Interviewer: How can a small helical binder grip a surface where greasy side chains lie interspersed with charged ones? That is the problem posed by flagellar protein FlgN from Tissierellia bacterium.

The target sequence is: MEELLRCKLKEANKFKELTQRINELSIKTEHVNVDSLIEERQGIIDNIDKINLTIKEEKSKEDYVETEEIKRINKEISRVFVKAYEIDNQIRKNINNELKTIKKILNHPDANTMFNIKI

The starting minibinder, 78 residues long, is: MNEDVKEEIKAMKELYKEIEAVLKEAKKLEKKAKEKGDEEASAELSQLIELLEEAKKLVKIFKKYFKYFIRFLEALEQ

Designer: Every structure and binding change here is a computed prediction, unconfirmed by measurement. Each candidate is compared with its parent, the best design so far.

Interviewer: Do the binder substitutions L52N, I61P and F62Y hurt or help binding?

Designer: They hurt badly, in the prediction. In the binder's second helix, Phe62 rests against target Ile27, Ile95, Glu98 and Leu99; tyrosine keeps only Ile95. Pro61 loosens contact with target His31 and may distort the helix, while position 52 stays marginal.

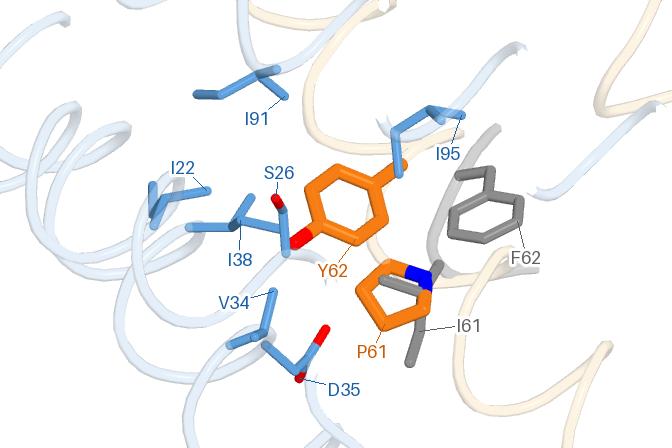
F62Y and I61P near target Val34, Asp35 and Ile95, with old side chains gray, new ones orange and target residues blue. The close-ups each come from a single predicted structure, whose polar contacts are dashed; the discussion ignores those that don't recur across predictions.

Interviewer: Is binding worse or better with A55N, L58K and Y68N?

Designer: Predicted better, so this becomes the parent. Lys58 trades some of leucine's packing for a salt bridge to target Glu98 and a hydrogen bond to the Lys28 backbone. Asn68 hydrogen-bonds to target Arg41 and Gln42, where tyrosine bonded to Glu39. Position 55 stays against target Ile102. The new polar pairings plausibly help, though none is isolated.

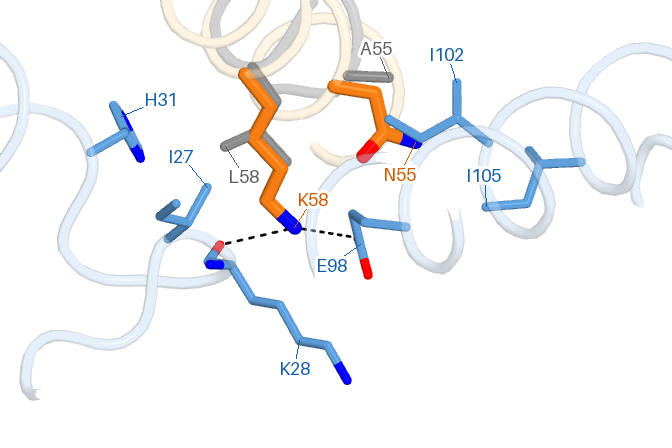
L58K and A55N near target Lys28, Glu98 and Ile102.

Interviewer: With L48H and F62W, should we expect improvement?

Designer: No, expect a decline. His48 meets target Met114 more fully than leucine, but Trp62 leaves target Ile27, Glu98 and Leu99 for Ser26 and Val34. Binder Lys58 also loses its hydrogen bond. The larger ring may not fit.

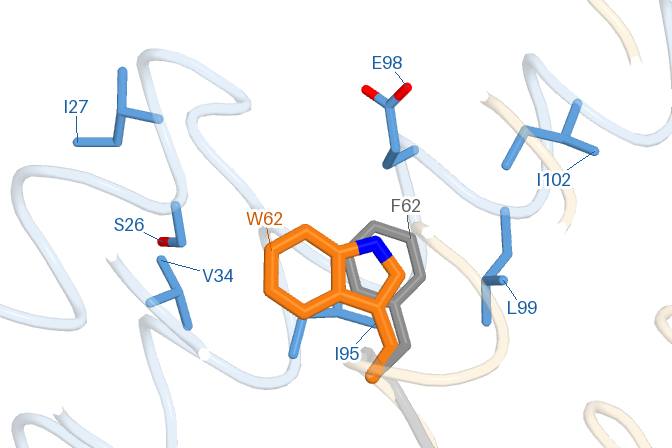
F62W near target Ser26, Val34 and Ile95.

Interviewer: Are N55Y and F62L harmful or helpful to the complex?

Designer: Very harmful, as modelled. Tyr55 adds contact with target Ile105, but of phenylalanine's target partners, Leu62 retains only Ile95. Being hydrophobic is apparently not enough there.

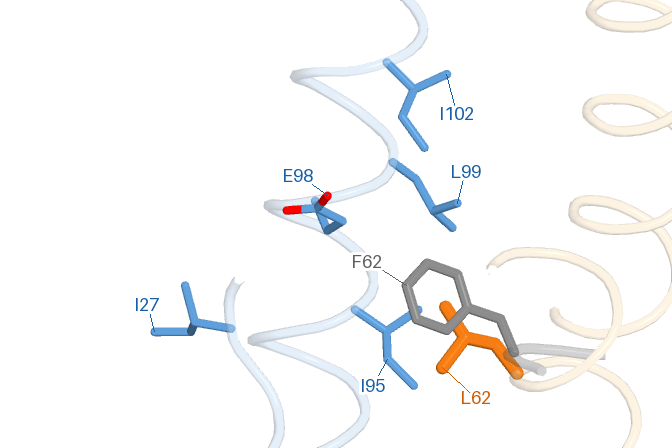
F62L near target Ile27, Ile95 and Leu99.

Interviewer: Do V22A and Q78E push affinity up or down?

Designer: Neither, it seems from the prediction, so the parent stays. In the binder's first helix, Ala22 only grazes target Leu106, where valine made firmer contact. The binder's last residue lies against target Asn52 either way.

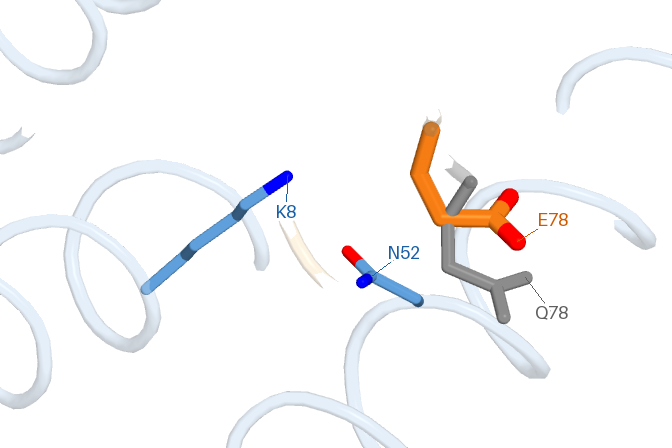
Q78E near target Lys8 and Asn52.

Interviewer: Say whether E50A, E54T and Y65A hurt or help.

Designer: They hurt predicted binding greatly, and the binder sits differently. Its Tyr65 nestles among target Ile22, Ile38, Ile91 and Ile95 while hydrogen-bonding to Arg41 and Asp88; alanine surrenders all that. This is the likely cause, since positions 50 and 54 have little or no target contact.

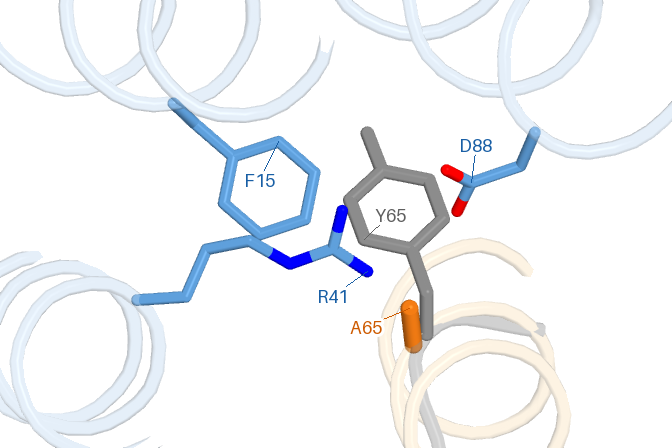
Y65A near target Phe15, Arg41 and Asp88, with the old binder laid onto the new pose.

Interviewer: Is binding worse or better with V22T, I61Y and F69N?

Designer: Much worse, by prediction, and the pose shifts. Binder Phe69 lies across target Tyr85, Asp88 and Arg92, a patch asparagine hardly reaches. Tyr61 exchanges target His31 for Val34, while Thr22 keeps target Leu106. Either the lost ring or the added one could be responsible.

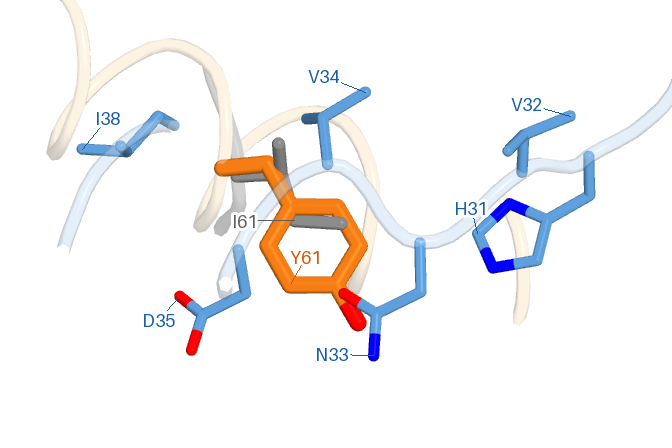
I61Y near target His31, Val34 and Asp35.

Interviewer: Should L15R and K58A improve the binder?

Designer: No, expect a steep decline. Leu15 touches target Ile102, Lys103 and Leu106; arginine keeps only Lys103, bringing like charges together. Ala58 loses lysine's salt bridge and hydrogen bond. Both changes probably cost something.

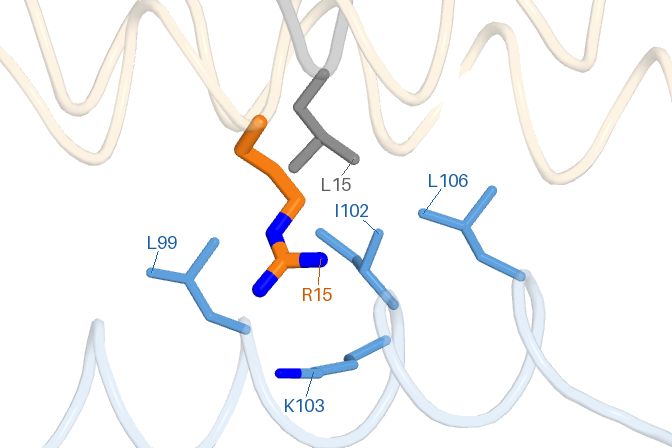
L15R near target Ile102, Lys103 and Leu106.

Interviewer: Are L48F and L76M harmful or helpful?

Designer: Helpful, as computed, and both carry forward into the new parent. Leu48 merely brushes target Met114, whereas phenylalanine settles against both Ala111 and Met114. Met76 retains leucine's contact with target Phe81. Fuller hydrophobic coverage may explain the gain, even though binder Tyr65 loses its hydrogen bond to target Arg41.

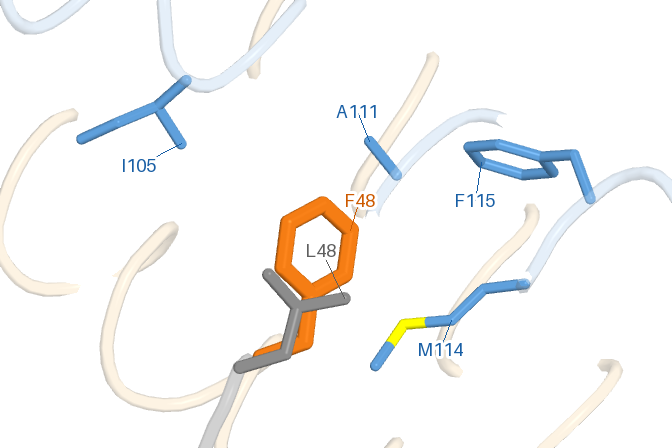
L48F near target Ala111, Met114 and Phe115.

Interviewer: Which way do K58M, N68D and A75L push affinity?

Designer: Down, in the prediction. Met58 loses lysine's polar links, and Asp68 loses asparagine's hydrogen bonds to target Arg41 and Gln42. Leu75 gains packing with target Ile45 and Ile48 in place of a backbone hydrogen bond to Asn52, apparently too little compensation.

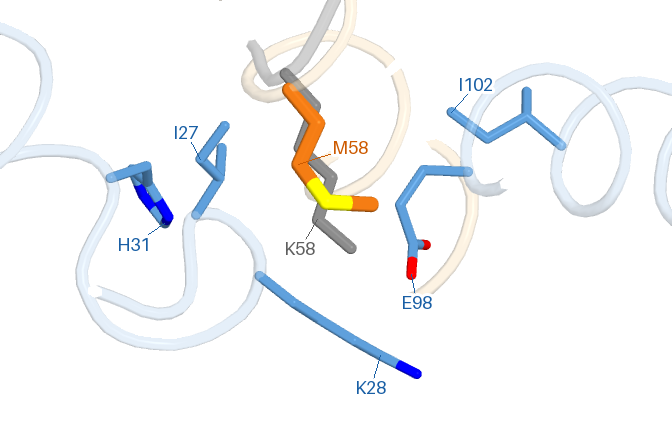
K58M near target Lys28, His31 and Glu98.

Interviewer: Do E8T, K58N and F66D hurt or help?

Designer: They are predicted to hurt severely. Asn58 hydrogen-bonds to target His31 but gives up Glu98. Asp66 forms a salt bridge with target Arg92, sacrificing phenylalanine's packing against Arg92 and Ile95. Position 8 remains peripheral. New polar bonds seemingly cannot repay those losses.

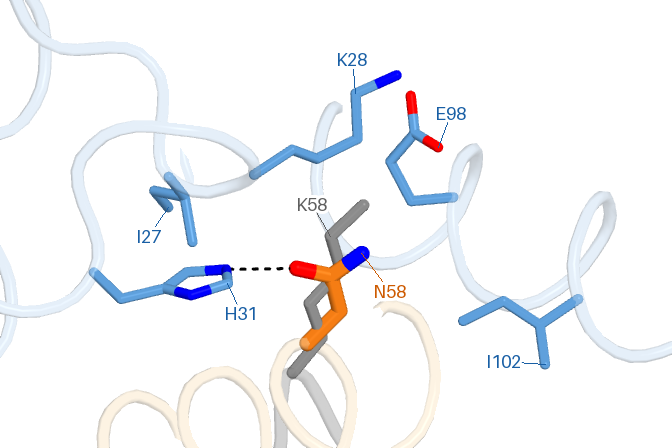
K58N near target Lys28, His31 and Glu98.

Interviewer: Is binding worse or better with A41L and R71N?

Designer: Neither; predicted binding is about unchanged, and the parent stays. Position 41 makes no lasting target contact. Asn71 replaces arginine's salt bridges to target Asp46 and Asp49 with a hydrogen bond to Gln42, suggesting those bridges are dispensable.

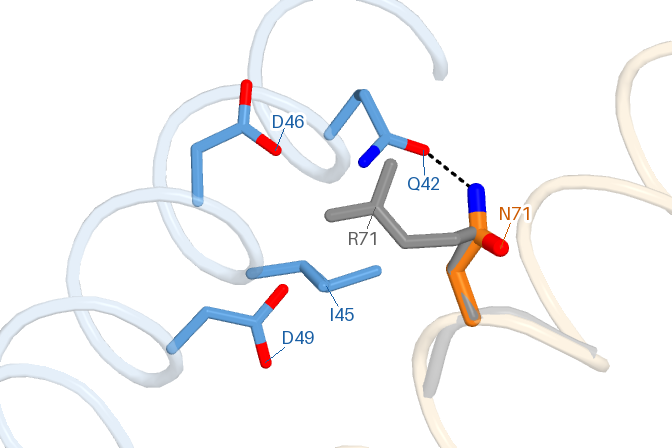
R71N near target Gln42, Asp46 and Asp49.

Interviewer: If we introduce E25T, Y65A and N68D, should we expect improvement?

Designer: No, expect weaker binding. Of tyrosine's target neighbours, Ala65 keeps only Ile38. Asp68 holds the hydrogen bond to target Gln42 but loses Arg41, and Thr25 largely withdraws from target Phe115. The emptied tyrosine pocket probably matters most.

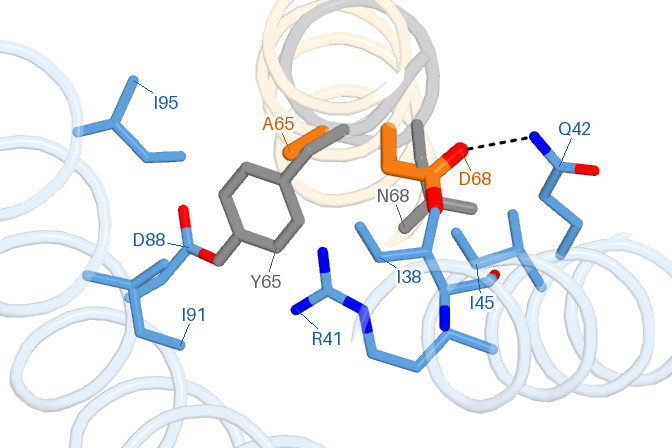
Y65A and N68D near target Ile38, Arg41 and Gln42.

Interviewer: Are Q47N and L51T harmful or helpful?

Designer: Roughly neutral, as modelled, so neither is kept. Position 47 stays off the interface, and Thr51 loosens leucine's contact with target Ile105. Gains elsewhere, including binder Phe48 meeting target Phe115, may offset that.

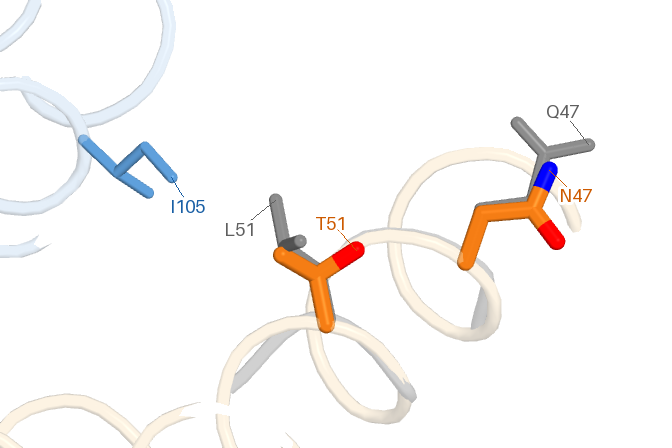
L51T and Q47N, shown with target Ile105.

Interviewer: What is your view of F62Y, Y65N and Q78M: affinity up or down?

Designer: Predicted affinity goes down. Here Tyr62 preserves phenylalanine's packing and adds a hydrogen bond to the target's Ile27 backbone. Asn65 bonds to target Arg41 but loses Asp88 and much of the pocket, and Met78 leaves target Asn52. Position 65 is the likeliest cause.

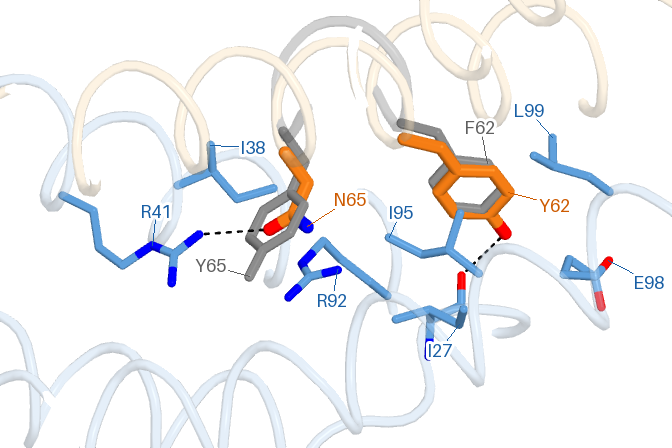
Y65N and F62Y near target Ile27, Arg41 and Ile95.

Interviewer: Say whether E54T and Y65A hurt or help.

Designer: They hurt greatly in the prediction, and the binder shifts. In this parent, Glu54 hydrogen-bonds to target His31; threonine loses that contact. Ala65 vacates the pocket, just skimming target Arg41, which again suggests that tyrosine is an anchor.

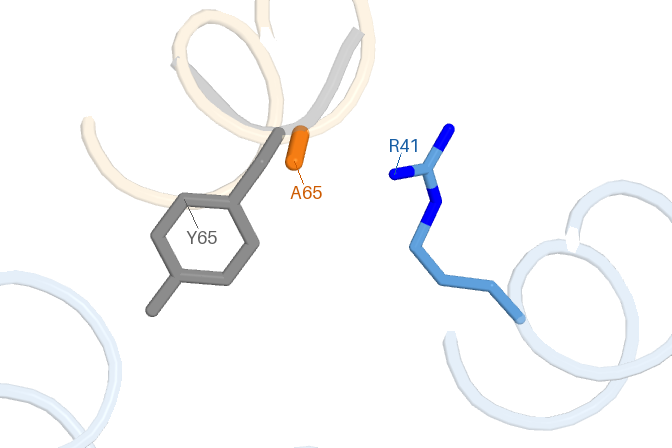
Y65A near target Arg41, with the old binder laid onto the new pose.

Interviewer: Is binding worse or better with E8Q, E25V and K58I?

Designer: Worse, as computed. Ile58 still touches target Lys28 but cannot make lysine's polar bonds, a plausible cost. Val25 loses glutamate's contact with target Phe115, and position 8 remains marginal.

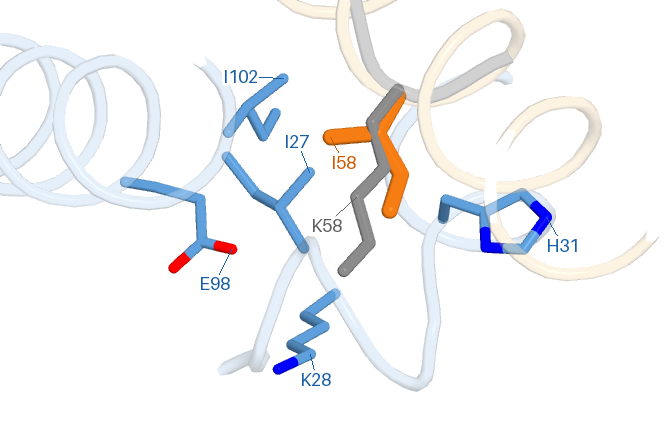
K58I near target Lys28, His31 and Glu98.

Interviewer: Which design comes out best overall?

Designer: The one carrying L48F, A55N, L58K, Y68N and L76M. It is predicted to bind far better than the start, with a confidently modelled interface.

Its sequence is: MNEDVKEEIKAMKELYKEIEAVLKEAKKLEKKAKEKGDEEASAELSQFIELLEENKKKVKIFKKYFKNFIRFLEAMEQ

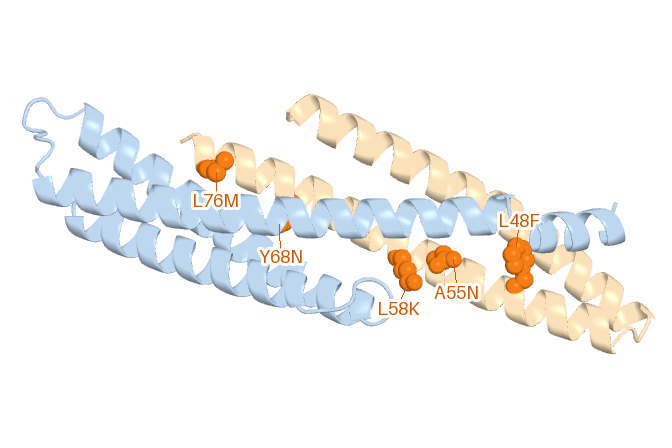
The whole final complex, target pale blue and binder pale orange, with side chains that differ from the start as orange spheres.

Interviewer: What does this target want from a binder?

Designer: The substitutions come in groups, so individual roles are inferences. The predictions favor an aromatic core along the binder's second helix. Tyr65 fills an isoleucine-rich pocket and hydrogen-bonds to target Asp88, while binder Phe62, Phe66 and Phe69 cover the surface around target Ile95, Arg92 and Tyr85.

Beside that core, they favor well-matched polar side chains: binder Lys58 reaching target Glu98 and the Lys28 backbone, and binder Asn68 bonding to target Arg41 and Gln42. Farther out, they favor hydrophobic ones, with binder Phe48 against target Met114 and leucine at position 15. Binder positions 22, 51, 71 and 78 appear more tolerant.

They disfavor shrinking Tyr65, resizing Phe62, making 66 or 69 small and polar, or replacing Lys58. Aspartate at 68, proline within the second helix and positive charge beside target Lys103 also look best avoided.